The target is thioredoxin from Candidatus Borkfalkia, a member of a family of small redox proteins. The site is its Trp-Cys-Gly-Pro motif and the neighbouring loops, and the binder is a nanobody, numbered sequentially rather than by an antibody scheme.

Target sequence: MVREMNTDDFRAALKEGKTLVADFWAAWCGPCRMLGPVLDALSEDYGEKADFVKVNVDDNPDIAEEYGIMSIPCVMVFKNGELSGKNVGFVPKETMREFIDKNI

Starting nanobody: EVQLVESGGGLVQPGGSLRLSCAASGYISDDYRVGWYRQAPGKGREFVAAIYGSGSALYADSVKGRFTISRDNSKNTVYLQMNSLRAEDTAVYYCAAAEENSPKPDYWGQGTQVTVSS

Predicted starting complex, target first:
């Protein structure tokens, strides 16, 4: 399950040293709407290995600026609270799985 | 530099219609989206609708079926036709232009007030 986070929740999770798969999205973003179901499906396979979250950049503009997000969809993987990898744009499920596995 | 100027706001009764216009003073690339956001008093800015260089349009669920966004390239203008207006549509409406996938618009208009009241 992919949880929605605001800026404060996101920063708190990273300070706690969590491993996150973070989906940065917005309602105007067509490819983001295609990527959501991909991440929902993948989230079921990871259990305690990673927390899947999504952050709406219209509602949380400070986070997009802080992490230099210049294009969405953007999926960032944080390993133990530290940025490990970034993927910009839509990719199919198995490509996204490979990306996540390399970075957790 | 591009300037965006909104017009067409006003006072209207519930169930009424308004058409907003967003005129651009310069060239906007085909890889930009042009859209509308709105902000009611005490609330955050909310996405309403956008139209892409392709002509494709996306709408917020709250306005789908009631609002239609369109573009007239000969006038360098984007329109928002708002039908079946409700009190909750009351807000300042802003036109914005951004690269299609960018989370941050490059250009904003000054806003036009829409008030839906009996």
């Amino acid at each position: 399950m992919v949880r929605e986070m605001n800026t404060d929740d996101f920063r708190a999770a990273l300070k706690e040293g969590k491993t996150l798969v973070a989906d940065f999205w917005a309602a105007w973003c067509g490819p983001c709407r295609m990527l959501g179901p991909v991440l929902d499906a993948l989230s079921e396979d990871y259990g305690e290995k990673a927390d899947f979250v999504k952050v709406n950049v219209d509602d949380n503009p400070d986070i997009a600026e802080e992490y230099g997000i210049m294009s969405i969809p953007c999926v960032m993987v944080f390993k133990n609270g530290e940025l490990s990898g970034k993927n910009v744009g839509f990719v199919p499920k198995e490509t996204m799985r490979e990306f996540i596995d390399k970075n957790i | 530099e591009v300037q965006l100027v909104e017009s067409g706001g006003g006072l209207v009764q519930p169930g009424g219609s308004l058409r907003l216009s967003c005129a651009a003073s310069g060239y906007i690339s085909d890889d930009y989206r042009v859209g509308w956001y709105r902000q009611a008093p005490g609330k955050g800015r909310e996405f309403v609708a956008a139209i892409y260089g392709s002509g494709s349009a996306l709408y917020a669920d709250s306005v789908k079926g009631r609002f239609t966004i369109s573009r007239d390239n000969s006038k360098n203008t984007v329109y928002l036709q708002m039908n079946s207006l409700r009190a909750e549509d009351t807000a300042v409406y802003y036109c914005a232009a951004a690269e299609e996938n960018s989370p941050k618009p490059d250009y904003w208009g000054q806003g036009t007030q829409v008030t839906v009241s009996s």

All structures and binding changes here come from computational prediction, not measurement.

In the starting model, the binder's Arg33, Phe47 and Leu58 pack on the target's Trp28, while Tyr52 hydrogen-bonds to its backbone. Phe47 also touches target Ala27, and Tyr37 meets target Asp58. In CDR3, Asn101 makes a backbone hydrogen bond with target Ile72, and Pro103 rests on target Val57, Ile69 and Met70. Each variant is compared with the incumbent, the best design so far.

## Variant 1: P103S and K104R

Predicted binding after P103S and K104R is reduced. Pro103 sits on a hydrophobic patch, while Lys104 only grazes target Glu65. The variant has no reliable pose. A small polar serine plausibly suits that patch poorly, but the mutations cannot be separated.

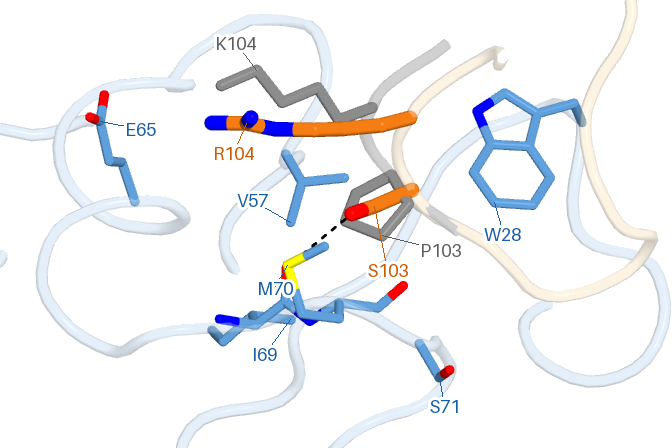
P103S and K104R near target Val57, Glu65, Ile69 and Met70, with old side chains gray, new ones orange and target residues blue. The close-ups each come from a single predicted structure, whose polar contacts are dashed; a bond that most other predictions lack is treated as absent in the text.

## Variant 2: R33S and Y52R

R33S with Y52R presumably makes the binder inferior to the incumbent. Both original residues hold target Trp28, Arg33 from CDR1 by packing and Tyr52 from CDR2 through its backbone. With both replaced, the docking becomes uncertain, and either could be responsible.

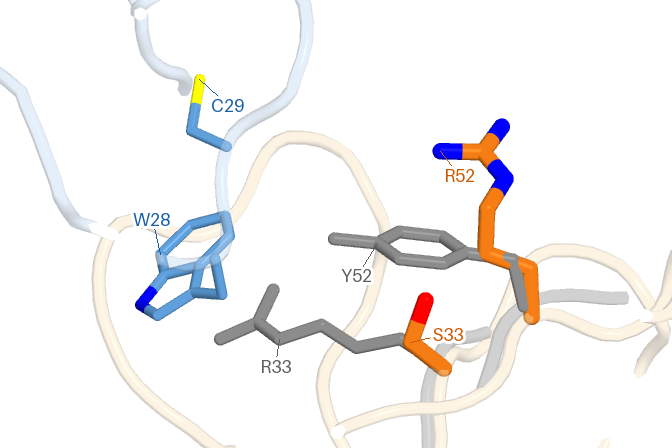
R33S and Y52R, laid onto the earlier design's pose, beside target Trp28 and Cys29.

## Variant 3: S102E and P103D

S102E with P103D weakens predicted binding. Ser102 only brushes target Trp28 and Met70, while Pro103 covers the hydrophobic patch. No dependable pose emerges, perhaps because adjacent carboxylates are costly to strip of water against so nonpolar a surface.

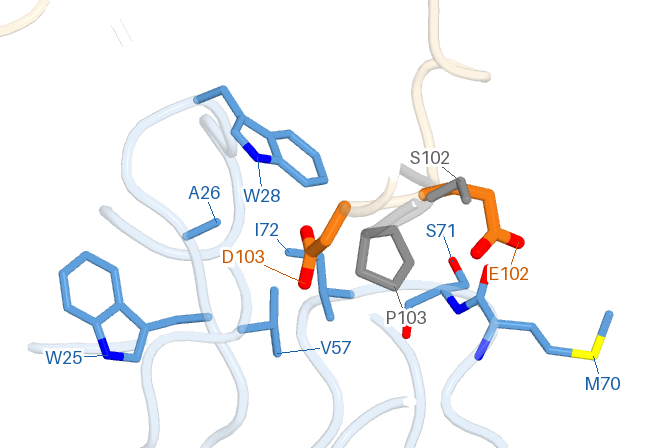
S102E and P103D, laid onto the earlier design's pose, near target Trp28, Val57 and Met70.

## Variant 4: R33F and P103S

With R33F and P103S, modelled binding gets worse. The pair alters both the CDR1 contact with target Trp28 and the CDR3 contact with the patch, and the binder cannot be placed reliably. The starting design remains the incumbent.

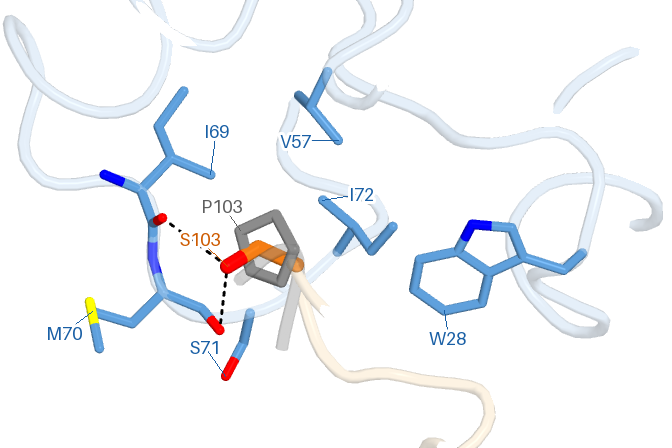
P103S beside target Val57, Ile69 and Met70.

## Variant 5: L58F and E100A

Predicted binding after L58F and E100A is greatly improved. In CDR2, Leu58 reaches only target Trp28, whereas Phe58 also lies against target Gly30 and Arg33. A flat ring can settle closely on a glycine, which has no side chain in the way. Position 100 barely meets Trp28 as either residue, though losing its charge could also matter. Both mutations are carried forward.

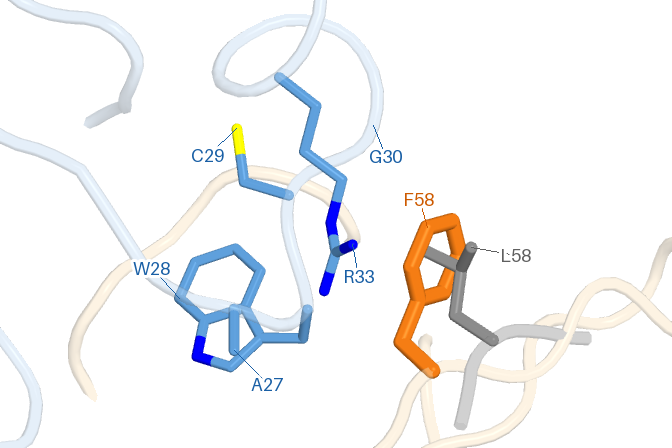
L58F beside target Trp28, Gly30 and Arg33.

## Variant 6: N101L

N101L is expected to make the binder superior to the incumbent. Leucine keeps the asparagine's backbone hydrogen bond with target Ile72 and adds packing on target Cys29 and Pro31. A nonpolar side chain of similar size seems a better match for that sulfur and proline ring. Leu101 is kept.

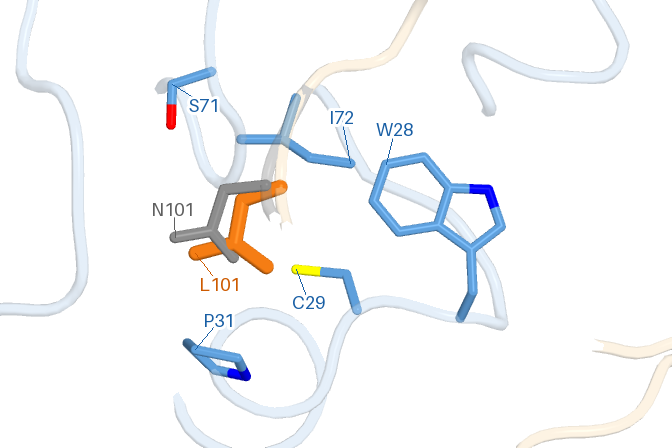
N101L beside target Cys29, Pro31 and Ile72.

## Variant 7: F58Y and P103L

F58Y with P103L weakens modelled binding. Tyr58 keeps the phenylalanine's contacts. Leu103 extends the proline's packing to target Ser71 and Ile72 and gains a backbone hydrogen bond with Met70. However, binder Tyr37 loses its hydrogen bond and packing with target Asp58, so local gains may come at a cost elsewhere.

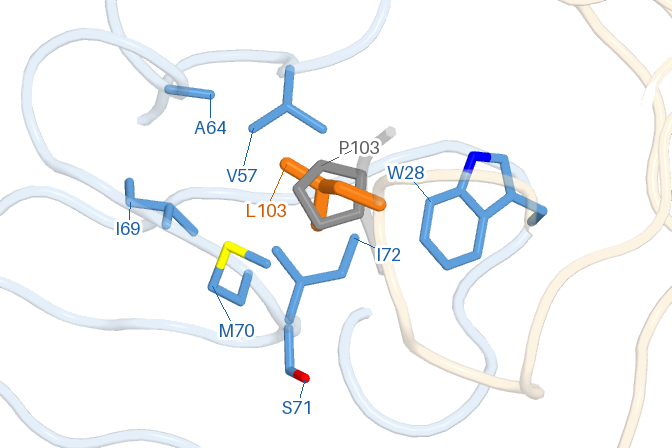
P103L beside target Val57, Ile69, Met70, Ser71 and Ile72.

## Variant 8: F58N

When it comes to F58N, predicted binding gets much worse. Asn58 still touches target Trp28 and forms hydrogen bonds with its backbone and with target Arg33. But the Gly30 contact goes, and binder Leu101 leaves Cys29. Polar bonds, which must compete with water, apparently cannot replace the ring's broad surface.

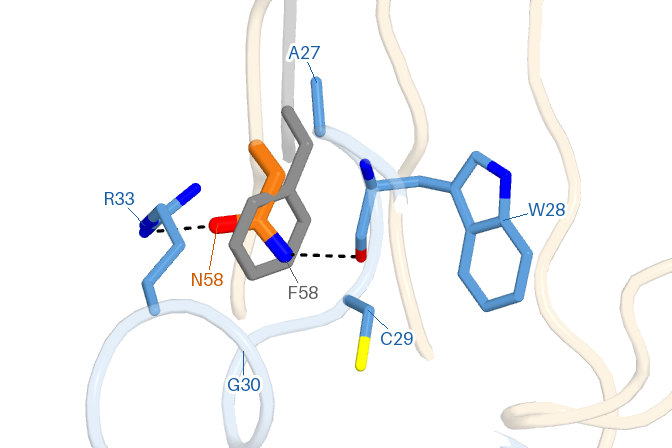
F58N beside target Trp28, Gly30 and Arg33.

## Variant 9: Y52F and L101Y

Computed binding after Y52F and L101Y is essentially unchanged. Phe52 trades the hydrogen bond to target Trp28 for packing on it, and Tyr101 keeps leucine's contacts with target Cys29, Pro31 and Ile72. Both may be tolerated, or their effects may cancel. The incumbent stays.

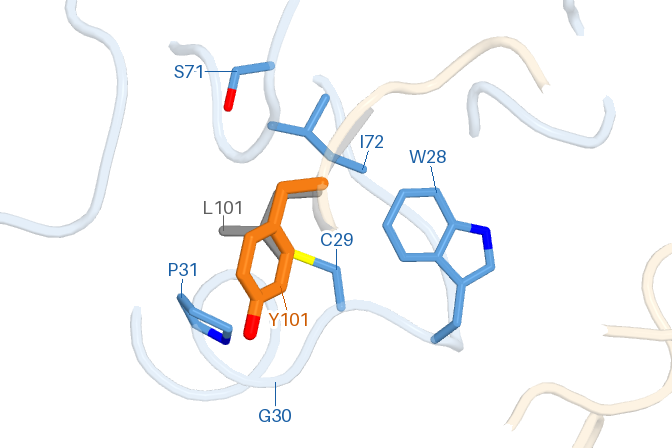
L101Y beside target Cys29, Pro31 and Ile72.

## Variant 10: F58L

Reverting with F58L presumably leaves the binder inferior to the incumbent. Leucine touches target Trp28, Cys29 and Arg33 but misses Gly30. Binder Tyr37 and the Tyr59 backbone gain hydrogen bonds to target Trp28 and Arg33 respectively, while Phe47 loses target Asp58 and Leu101 loses Cys29. This single change supports a real contribution from the ring to the earlier gain.

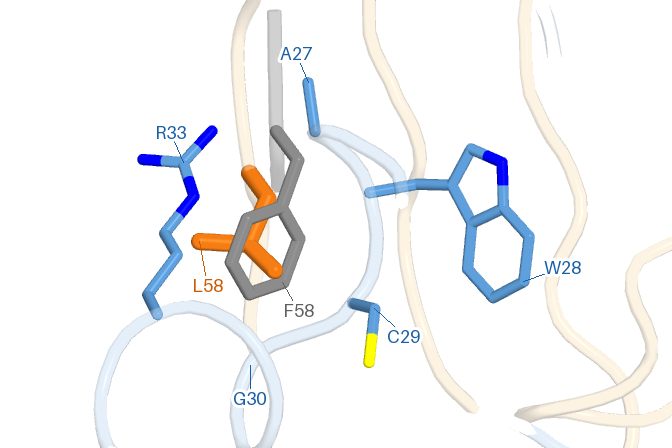
F58L beside target Trp28, Cys29, Gly30 and Arg33.

## Variant 11: F58Y

F58Y alone leaves predicted binding about the same, and Phe58 is retained. Tyrosine covers the same target Trp28, Gly30 and Arg33, and its hydroxyl adds no evident benefit. That points to P103L as the likelier liability in variant 7.

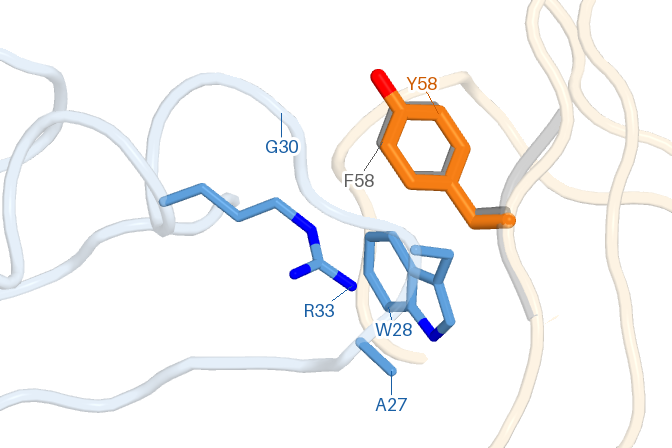
F58Y beside target Trp28, Gly30 and Arg33.

## Variant 12: L101I

With L101I, modelled binding gets far worse. Leucine packs on target Cys29 and Pro31, but its isomer yields no trustworthy pose. Isoleucine branches at the beta carbon, and bulk so near the main chain may hinder backbone pairing with target Ile72.

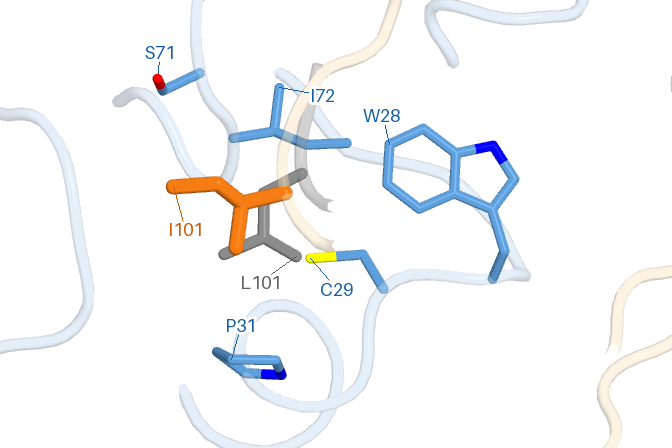
L101I near target Cys29, Pro31 and Ile72.

## Variant 13: R33K and S102T

Predicted binding after R33K and S102T is sharply reduced, and the docking is uncertain. Lysine keeps the charge but lacks the flat guanidinium group that may suit target Trp28. Threonine adds a branch where Ser102 only skims Trp28 and Met70. Either seemingly conservative mutation could be to blame.

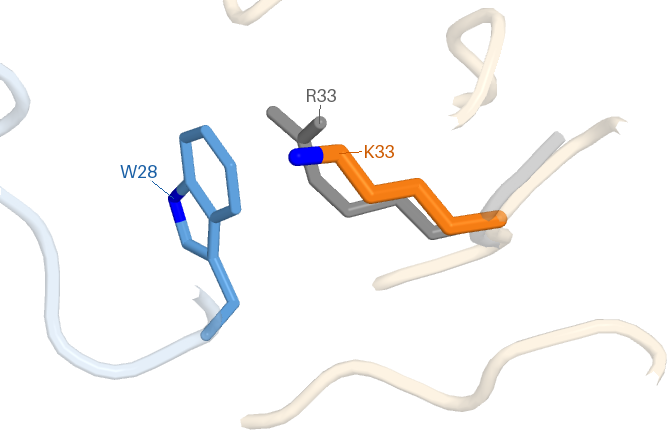
R33K, laid onto the earlier design's pose, beside target Trp28.

## Variant 14: L101V

L101V is predicted to make the binder far inferior to the incumbent. Valine keeps the backbone bond with target Ile72 but touches Ser71 instead of Cys29 and Pro31. Short reach may contribute, but since the longer isoleucine also fares badly, beta branching looks like the shared problem.

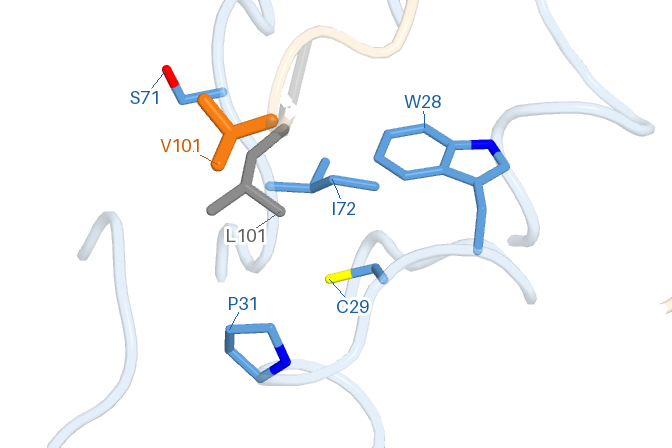
L101V near target Cys29, Pro31, Ser71 and Ile72.

## Variant 15: Y52R

Y52R greatly weakens modelled binding. The tyrosine's hydrogen bond to target Trp28 disappears, and arginine only grazes Gly30 and Pro31. Since phenylalanine appears tolerated in variant 9, an aromatic ring beside Trp28 may matter more than that bond.

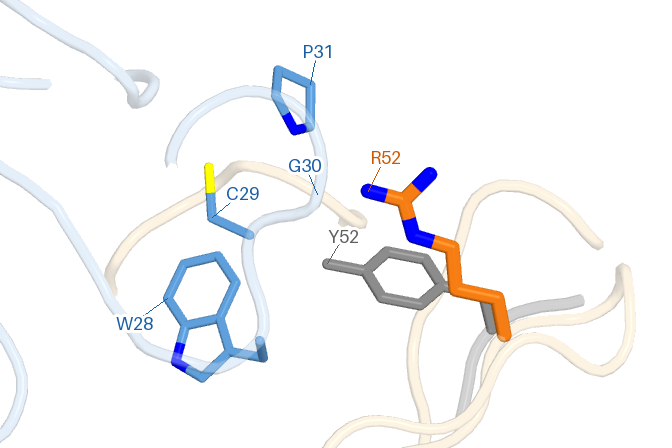
Y52R near target Trp28, Gly30 and Pro31.

## Variant 16: R33F

As for R33F alone, predicted binding gets much worse. Binder Arg33 packs on target Trp28, and phenylalanine in its place gives no reliable pose. Flatness alone seems insufficient; arginine's reach and charge may both count, although the contacts do not settle this.

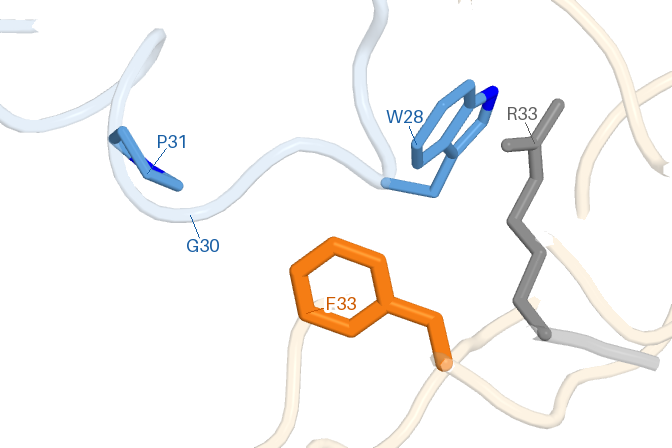
R33F near target Trp28, Gly30 and Pro31.

## Variant 17: P103V

Predicted binding after P103V is improved. Valine keeps the packing on target Val57, Ile69 and Met70, adds Ser71, and forms a backbone hydrogen bond with Met70. Unlike proline, it has a backbone NH to offer. Leucine makes that bond too, so valine's advantage probably lies in fitting compactly without disturbing other contacts. It becomes the incumbent.

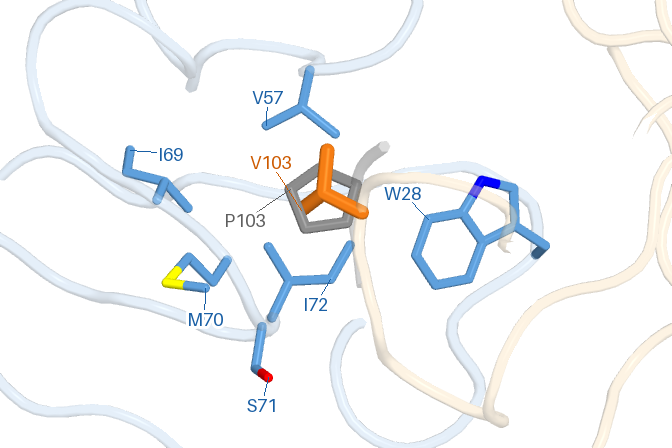
P103V beside target Val57, Ile69, Met70 and Ser71.

## What this target wants

The best design carries L58F, E100A, N101L and P103V. It has a confidently modelled interface and is predicted to bind far better than the start.

Final nanobody: EVQLVESGGGLVQPGGSLRLSCAASGYISDDYRVGWYRQAPGKGREFVAAIYGSGSAFYADSVKGRFTISRDNSKNTVYLQMNSLRAEDTAVYYCAAAEALSVKPDYWGQGTQVTVSS

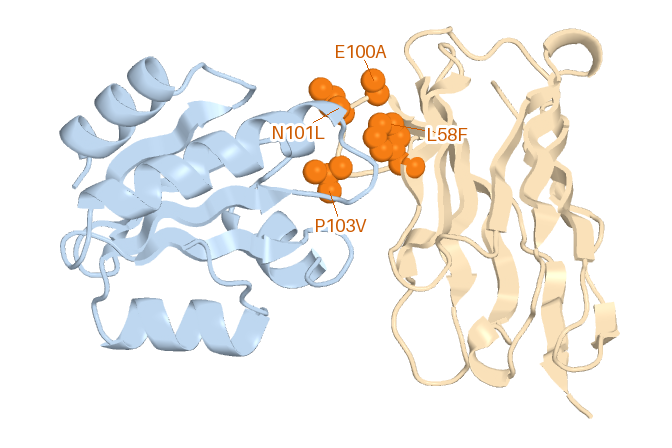
The final complex, with the target pale blue, the binder pale orange and side chains that differ from the start as orange spheres.

The predictions favor surrounding target Trp28 with the binder's Arg33, Phe47 and aromatic residues at 52 and 58. At 58, phenylalanine or tyrosine also covers target Gly30 and Arg33. In CDR3, they favor backbone bonds with target Ile72 and Met70, leucine at 101 against Cys29 and Pro31, and a compact hydrophobic residue at 103 against Val57, Ile69 and Met70. Ala100 is never tested alone, and the like-charge approach of binder Lys64 to target Arg33 remains unexplored.

They disfavor replacing binder Arg33, putting arginine at 52, losing the ring at 58 and beta branching at 101. Serine, aspartate and leucine at 103 also look unfavorable, though each appears only alongside another mutation. Throughout, close side-chain fit seems to count for more than extra hydrogen bonds alone.